The surface this antibody Fv covered on Frankiaceae small ribosomal subunit protein bS18 was a patchwork of helices and loops, with charged side chains set among isoleucine, methionine and valine.

Target sequence: MTNRQRRPVKNPRKKPDILIERGITYVDYKDTALLRMFISDRGKIRSRRVTGLTPKQHREIARAIKNAREMALLPYSTRPR

Starting Fv: VH: QVQLQQSRAELARPGASVKMSCKASGYTFSKGVIQWVKQRPGQALEWIGYIIIAKDKVKNNQKFKDKATLTADKSSSTAYMQLSSLTSDDSAVYYCARLGKNTDYWGQGTTLTVSS VL: DIVLTQSPAILSVTPGDSVSLSCRASQSIDFYLHWYQQRSHESPRLLITYTNIRASGIPSRFSGNGSGTDFTLNINSVETEDFGMYFCQQTSSGNKTFGGGTKLEIK

Backbone model:
């Protein structure tokens, strides 16, 4: 049992819809510029809390990043130093 | 090939209204987002708002809620901004910009001069 | 509104120098920070989006980093075409806002 299941944020900050603002209707795992928007400086996939993506959007983006890493188009996470 | 052509400079009197245009070419207009930005001479940029063309939805800076009206005509691939109740504070260059996946494209700007 | 404070206001350099421009937000904007260049009498041009993503066609000498409230635009080996104004913009929430700008000028 974990207390880390998602909870509604009591006063959620409205986040822009990154995909709509950028005119993106389909996530292409070969489009590394698109996928990098969702990867931090350290190579980690940004959480839904900061991206504002829906669960479906996040799963699609995460799958696309995983596919791009498998094809050596994007790095895996790195450690600082 | 992506181009935003803005309408010519405007001279207006206080209290009047003006409607500027931003004609897009080189991409599918209905899939885009058009942003509007104000810049007074020698000043920083100021966000007015944007319109999501496919959804016909507008988001405005609260400061400009009653000043600027953003619309679009899909058939002519043209976005519009109407400024109402003009004052000298509205004298500025106004830019439209297409928000894109890898970059933004900016119009050349429309200069508005409001004088009595 | 979220205030973005850019520093320095003016940065005088010689071509070939490497510089860093600062943008500080009055509250956390996560990674929703963008950098624009505006040369004299020109429209703005997007350099960096979402903190560290270089826009299409932007030379690799431009890079961005930061998170939360503190953000930096780096220009390695300034070239003569780089002189002009640099603005940061946040798109995190509410009204989108721009910083006051940093003028990059030749020493």
């Amino acid at each position: 049992m974990t207390n880390r299941q998602r909870r509604p944020v009591k006063n959620p900050r409205k986040k822009p819809d990154i995909l709509i603002e950028r005119g993106i209707t389909y996530v292409d795992y070969k489009d590394t510029a698109l996928l990098r928007m969702f990867i931090s400086d350290r190579g980690k996939i940004r959480s839904r809390r900061v991206t504002g993506l829906t669960p479906k959007q996040h799963r699609e983006i995460a799958r696309a990043i995983k596919n791009a890493r498998e094809m050596a188009l994007l790095p895996y996470s790195t450690r600082p130093r | 090939q992506v181009q935003l052509q803005q309408s010519r400079a405007e001279l207006a009197r206080p209290g009047a209204s003006v409607k500027m245009s931003c004609k897009a070419s080189g991409y599918t207009f209905s899939k885009g987002v058009i942003q509007w930005v104000k810049q007074r001479p020698g000043q920083a940029l100021e966000w007015i708002g944007y319109i999501i063309i496919a959804k016909d939805k507008v988001k405005n800076n609260q400061k400009f809620k009653d000043k600027a009206t953003l619309t679009a005509d899909k058939s002519s691939s043209t976005a519009y901004m109407q400024l109402s109740s003009l004052t000298s504070d509205d004298s500025a260059v106004y830019y439209c910009a297409r928000l894109g996946k890898n970059t933004d494209y900016w119009g050349q700007g429309t200069t508005l001069t409001v004088s009595s | 509104d979220i205030v973005l404070t850019q520093s320095p206001a003016i940065l005088s350099v010689t071509p070939g120098d490497s510089v860093s421009l600062s943008c500080r937000a009055s509250q956390s904007i996560d990674f929703y920070l963008h950098w624009y260049q505006q040369r004299s009498h020109e429209s703005p041009r997007l350099l960096i989006t979402y903190t560290n993503i270089r826009a299409s066609g932007i030379p690799s000498r431009f890079s961005g980093n930061g998170s939360g409230t503190d953000f930096t635009l780096n220009i390695n080996s300034v070239e003569t075409e780089d002189f002009g104004m640099y603005f940061c913009q946040q798109t995190s929430s509410g009204n989108k806002t721009f910083g006051g700008g940093t003028k990059l000028e030749i020493k």

All structures and binding effects described here came from computation, with nothing measured. Numbering is sequential along each chain. Antibody residues carry a VH or VL label, and unlabelled residues belong to the target.

At the outset, VL Phe31, VL Tyr32 and VL Tyr50 gathered around the target's Ile18. VH Tyr50 hydrogen-bonded to Glu21, while CDR-H3 engaged Arg22 and Asp31.

The first design, VH I52T with VL K96V, underperformed the starting Fv in silico. VH Ile52 had rested against Ile20, and VL Lys96 had grazed Pro16 and Glu21. The new complex could not be modelled reliably, so the cause remained unclear.

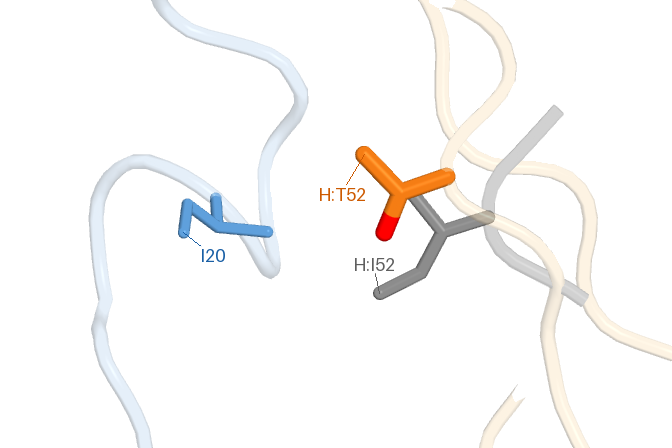
VH I52T is shown with the old side chain in gray, the new one in orange and the target's Ile20 in blue. The close-ups each come from a single predicted structure, whose polar contacts are dashed; the text goes by what most predictions agree on, which may be fewer bonds.

Pairing VL D30E with VL N52E left predicted binding about the same, and neither was kept. The longer VL Glu30 preserved the salt bridge to Lys15 and the contact with Val50, while VL position 52 lost its hydrogen bond to Asp41.

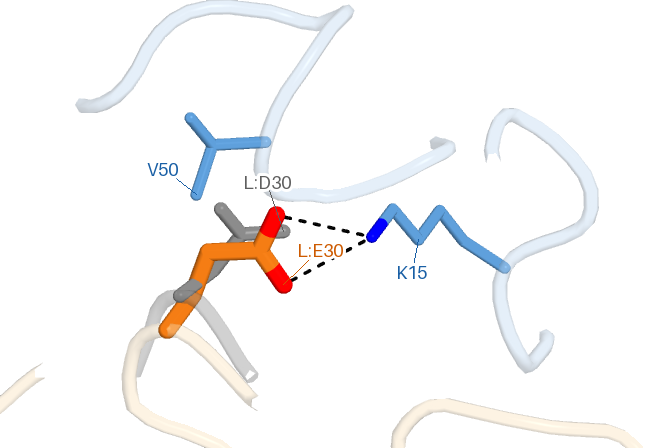
VL D30E appears beside the target's Lys15 and Val50.

The framework change VL T49D was predicted to boost binding, giving a new running best. Threonine had only brushed Arg22, whereas aspartate formed a salt bridge with it. Placing a negative charge beside this arginine probably explained the gain, though VH Asn102 also picked up a contact with Ala33.

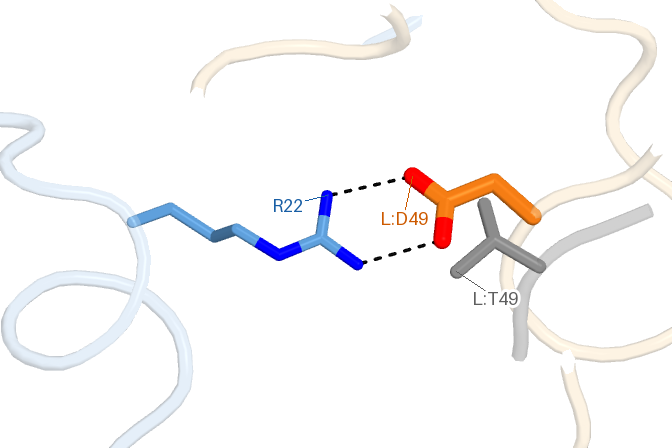
VL T49D is drawn with the target's Arg22.

VL S93A and VL G94D, in CDR-L3, were together computed to be favorable and were carried forward. The local contacts did not explain why: alanine merely skimmed Pro16, and the aspartate lay near the similarly charged Glu21. A new hydrogen bond from VL His34 to Arg22 suggested an indirect benefit.

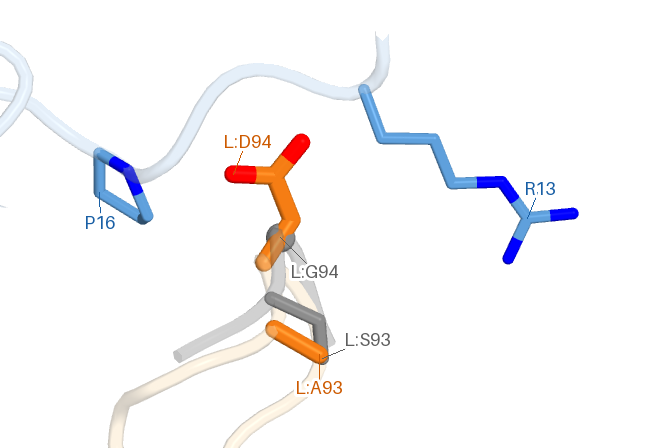
VL S93A and VL G94D are shown with the target's Arg13 and Pro16.

VL F31K was computed to be roughly neutral and was not adopted. The ring had lain against Ile18, Arg46 and Val50, and lysine instead made a salt bridge to Asp41. VL Asp30 also switched partners from Lys15 to Arg46, with gains and losses apparently cancelling.

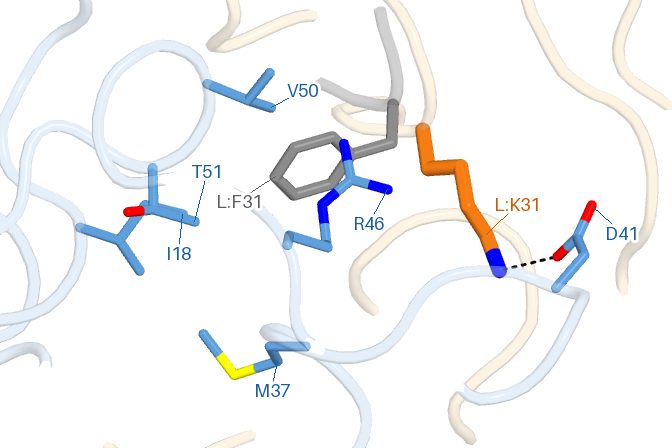
VL F31K appears among the target's Ile18, Asp41, Arg46 and Val50.

A design combining VL Y32L and VL Y50Q fell far below the running best in silico. Leucine gave up tyrosine's packing against Lys15, Ile18 and Val50, along with a hydrogen bond to the Val50 backbone. Glutamine bonded to the backbone of Ala33 and Met37 but left Ile18 and Arg22. The Fv shifted on the target, plausibly because the aromatic cluster around Ile18 had come apart.

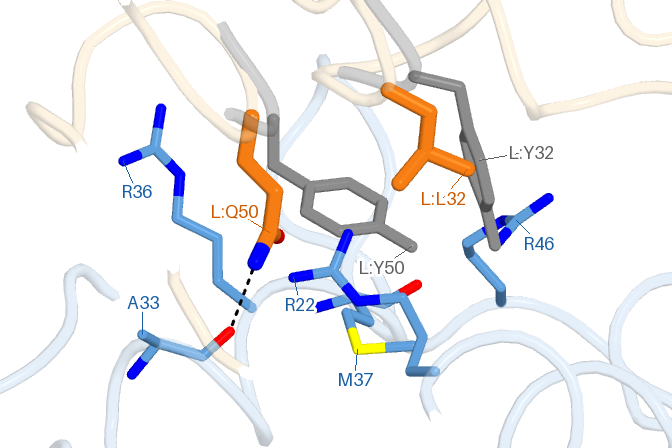
VL Y32L and VL Y50Q are shown with the target's Arg22, Ala33, Met37 and Arg46, with the old binder overlaid on the new pose.

VH Y50F with VL H34D was predicted to diminish binding sharply. Phenylalanine still touched Glu21 but lacked the hydroxyl to hydrogen-bond with it, and aspartate replaced histidine's hydrogen bond to Arg22 with a salt bridge. Elsewhere, contacts with Lys15 and Val50 were lost. An added charge pair was thus no guarantee of improvement, although neither change could be blamed alone.

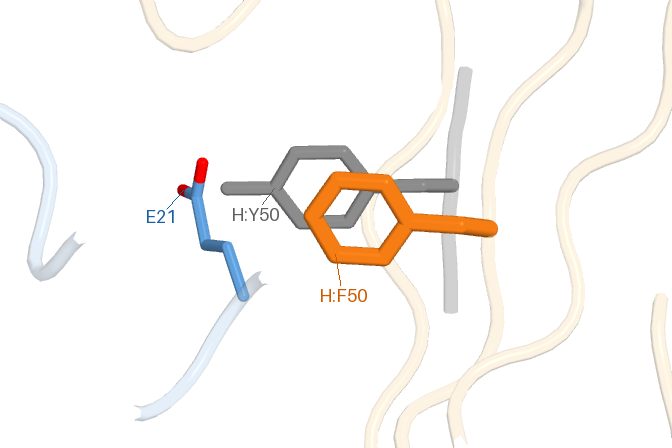
VH Y50F is drawn beside the target's Glu21.

VL D30Y plus VL I53Y was computed to be strongly unfavorable. VL Tyr53 retained contact with Arg36 and Met37 and added a hydrogen bond to the Ala33 backbone. VL Tyr30 leaned on Lys15 and Val50 but could not form the salt bridge. Since VL Ser92 also lost its hydrogen bond to Lys15, depriving that lysine of polar partners may have been costly.

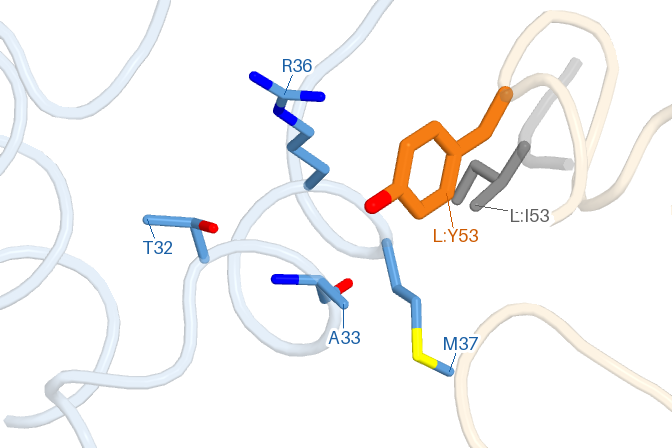
VL I53Y appears with the target's Ala33, Arg36 and Met37.

On its own, VL F31D underperformed in silico. Aspartate gained a salt bridge to Arg46 but surrendered the ring's packing, including that with Ile18 and Val50. Because lysine had been tolerated here, a ring seemed dispensable, but the short acid apparently compensated less well.

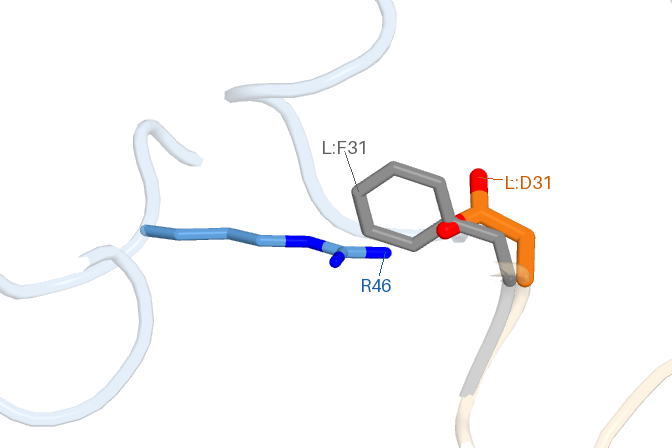
VL F31D is shown near the target's Arg46, with the old binder superimposed on the new pose.

VL D49M was predicted to diminish binding. Methionine reached Met37 at the expense of the salt bridge to Arg22. CDR-H3 regained bonds to that arginine, yet these did not appear to make up for the missing aspartate.

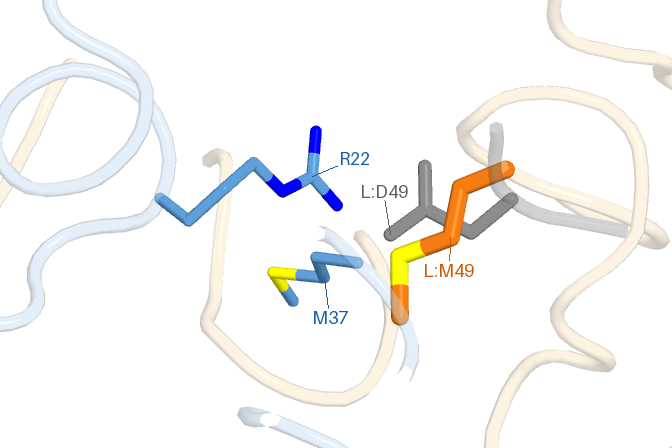
VL D49M is drawn with the target's Arg22 and Met37.

The design carrying VH I52G and VL Y50P underperformed by a wide margin in silico. Glycine removed only a glancing contact with Ile20. Proline kept Met37 but lost Ile18 and Arg22, and both CDR-L1 rings also came away from Ile18. That lost packing was a likely cause, though either change could also have disturbed its loop's backbone.

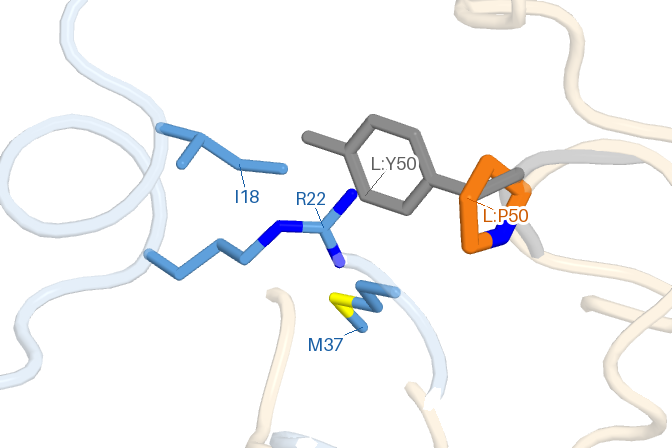
VL Y50P appears alongside the target's Ile18, Arg22 and Met37.

Together, VL Y50I and VL S92Y were computed to be highly unfavorable. Isoleucine touched Ile18 and Met37 but not Arg22, while the new tyrosine maintained the hydrogen bond to Lys15. VL Phe31 again parted from Ile18. Every replacement of VL Tyr50 had shared that loss, suggesting the ring organized its neighbors, although each had come with a second change.

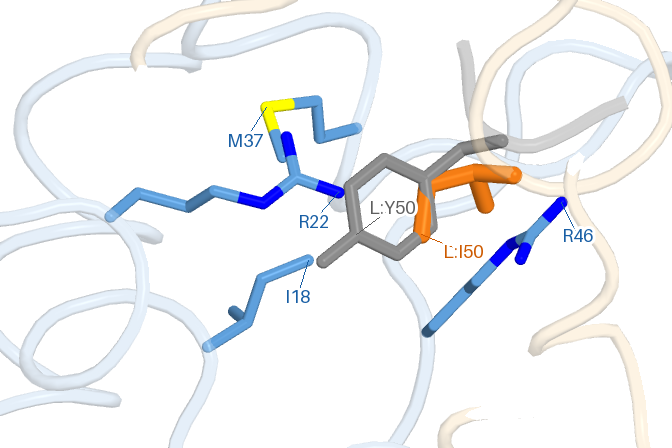
VL Y50I is shown with the target's Ile18, Arg22, Met37 and Arg46.

VL Y32F with VL D94Y roughly matched the running best in silico and was set aside. Phenylalanine stayed against Ile18 and Val50 without the backbone hydrogen bond. VL Tyr94 removed a negative charge near Glu21 and settled against Lys15 and Pro16, so one change may have offset the other.

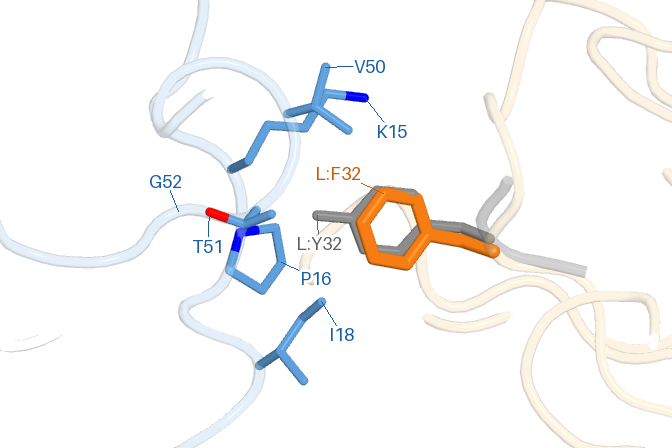
VL Y32F is drawn among the target's Lys15, Pro16, Ile18 and Val50.

Predicted binding diminished with VH V33L. Valine had sat lightly against the stretch from Ile20 to Gly23, while leucine pressed on Glu21, and the VL His34 bond to Arg22 disappeared. The extra bulk may have fitted poorly here.

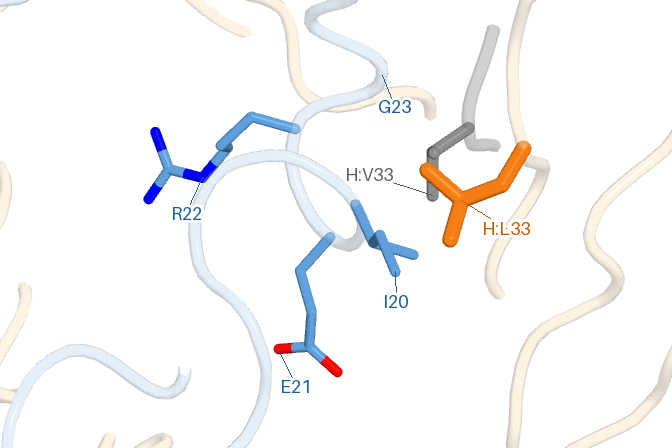
VH V33L appears next to the target's Ile20, Glu21, Arg22 and Gly23.

VL D49E was computed to be unfavorable. Glutamate kept the Arg22 salt bridge and added contact with Met37, but VL His34 lost its bond to Arg22. Neutral designs had lost that bond too, making it an incomplete explanation. With aspartate ahead of threonine, methionine and glutamate, both charge and length seemed to matter.

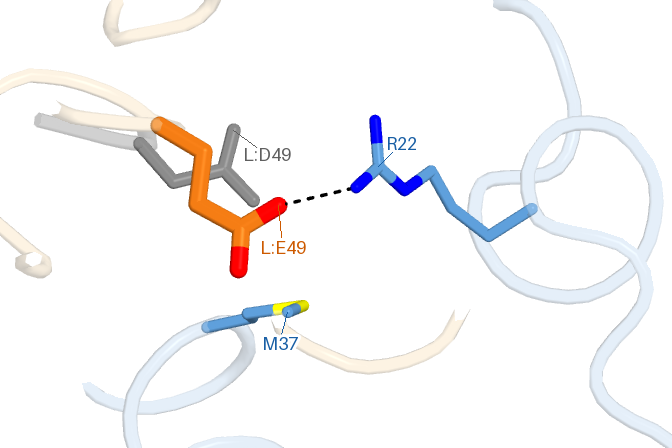
VL D49E is shown beside the target's Arg22 and Met37.

Combining VH Y50N with VL Y32R outperformed the running best in silico, and both changes were kept. Arginine, with its long reach and several hydrogen-bond donors, bonded to the backbone of Pro16, Val50 and Thr51 while lying against Pro16 and Ile18. Asparagine let go of Glu21, but VH Lys59 formed a salt bridge to it, and VH Lys55 met Ile20. The backbone bonds offered a plausible explanation, though neither change was tested alone.

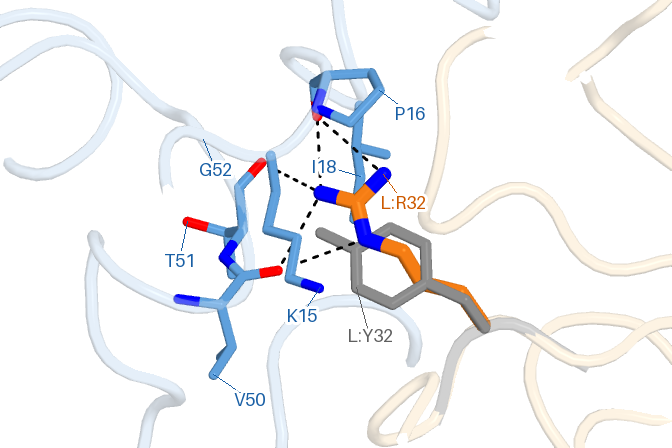
VL Y32R is drawn with the target's Pro16, Ile18, Val50 and Thr51.

On that background, VL D30E made no appreciable difference to predicted binding, so aspartate stayed. Either acid paired with Lys15 and touched Val50, suggesting that length mattered little here.

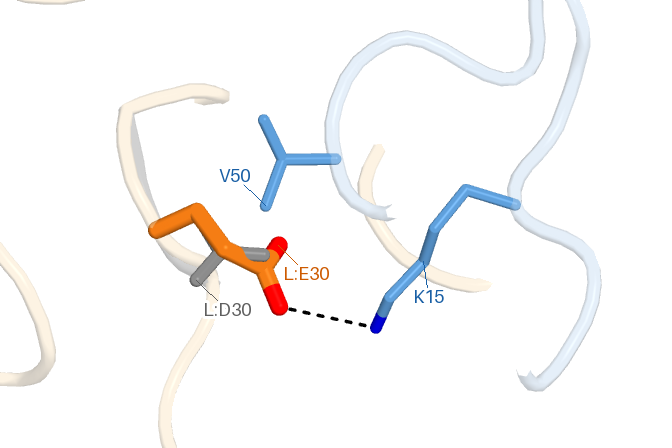
VL D30E appears with the target's Lys15 and Val50.

The best design overall carried VH Y50N together with VL Y32R, T49D, S93A and G94D. It far outperformed the starting Fv in silico, and its interface was modelled with confidence.

Final Fv: VH: QVQLQQSRAELARPGASVKMSCKASGYTFSKGVIQWVKQRPGQALEWIGNIIIAKDKVKNNQKFKDKATLTADKSSSTAYMQLSSLTSDDSAVYYCARLGKNTDYWGQGTTLTVSS VL: DIVLTQSPAILSVTPGDSVSLSCRASQSIDFRLHWYQQRSHESPRLLIDYTNIRASGIPSRFSGNGSGTDFTLNINSVETEDFGMYFCQQTSADNKTFGGGTKLEIK

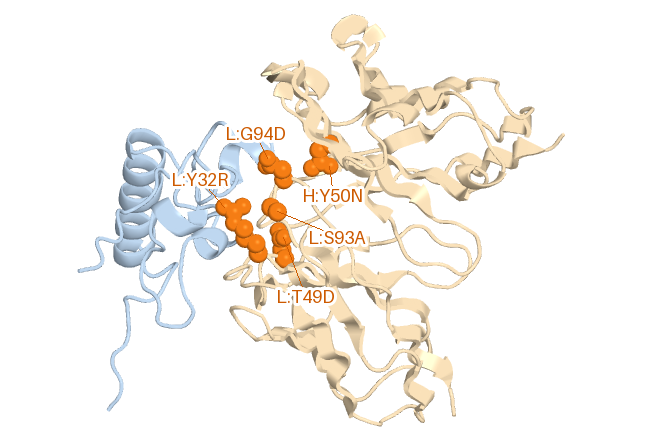
The whole final complex shows the target in pale blue and the binder in pale orange, with side chains that differ from the start as orange spheres.

Against this target, the predictions favored surrounding Arg22 with a short acid at VL 49, a histidine at VL 34 and a tyrosine at VL 50, with valine preferred over leucine at VH 33. They also favored keeping Ile18 covered, as VL Tyr50, VL Phe31 and VL Arg32 did, with the arginine also donating hydrogen bonds to the target's backbone. Either acid at VL 30 suited Lys15, and the best design met Glu21 with lysines at VH 59 and VL 96.

The clearest choices to avoid were methionine or glutamate at VL 49, aspartate at VL 31 and leucine at VH 33. Paired changes also argued against replacing VL Tyr50 and, less firmly, against removing the acid at VL 30. A new salt bridge was predicted to help most clearly where it sacrificed no established contact.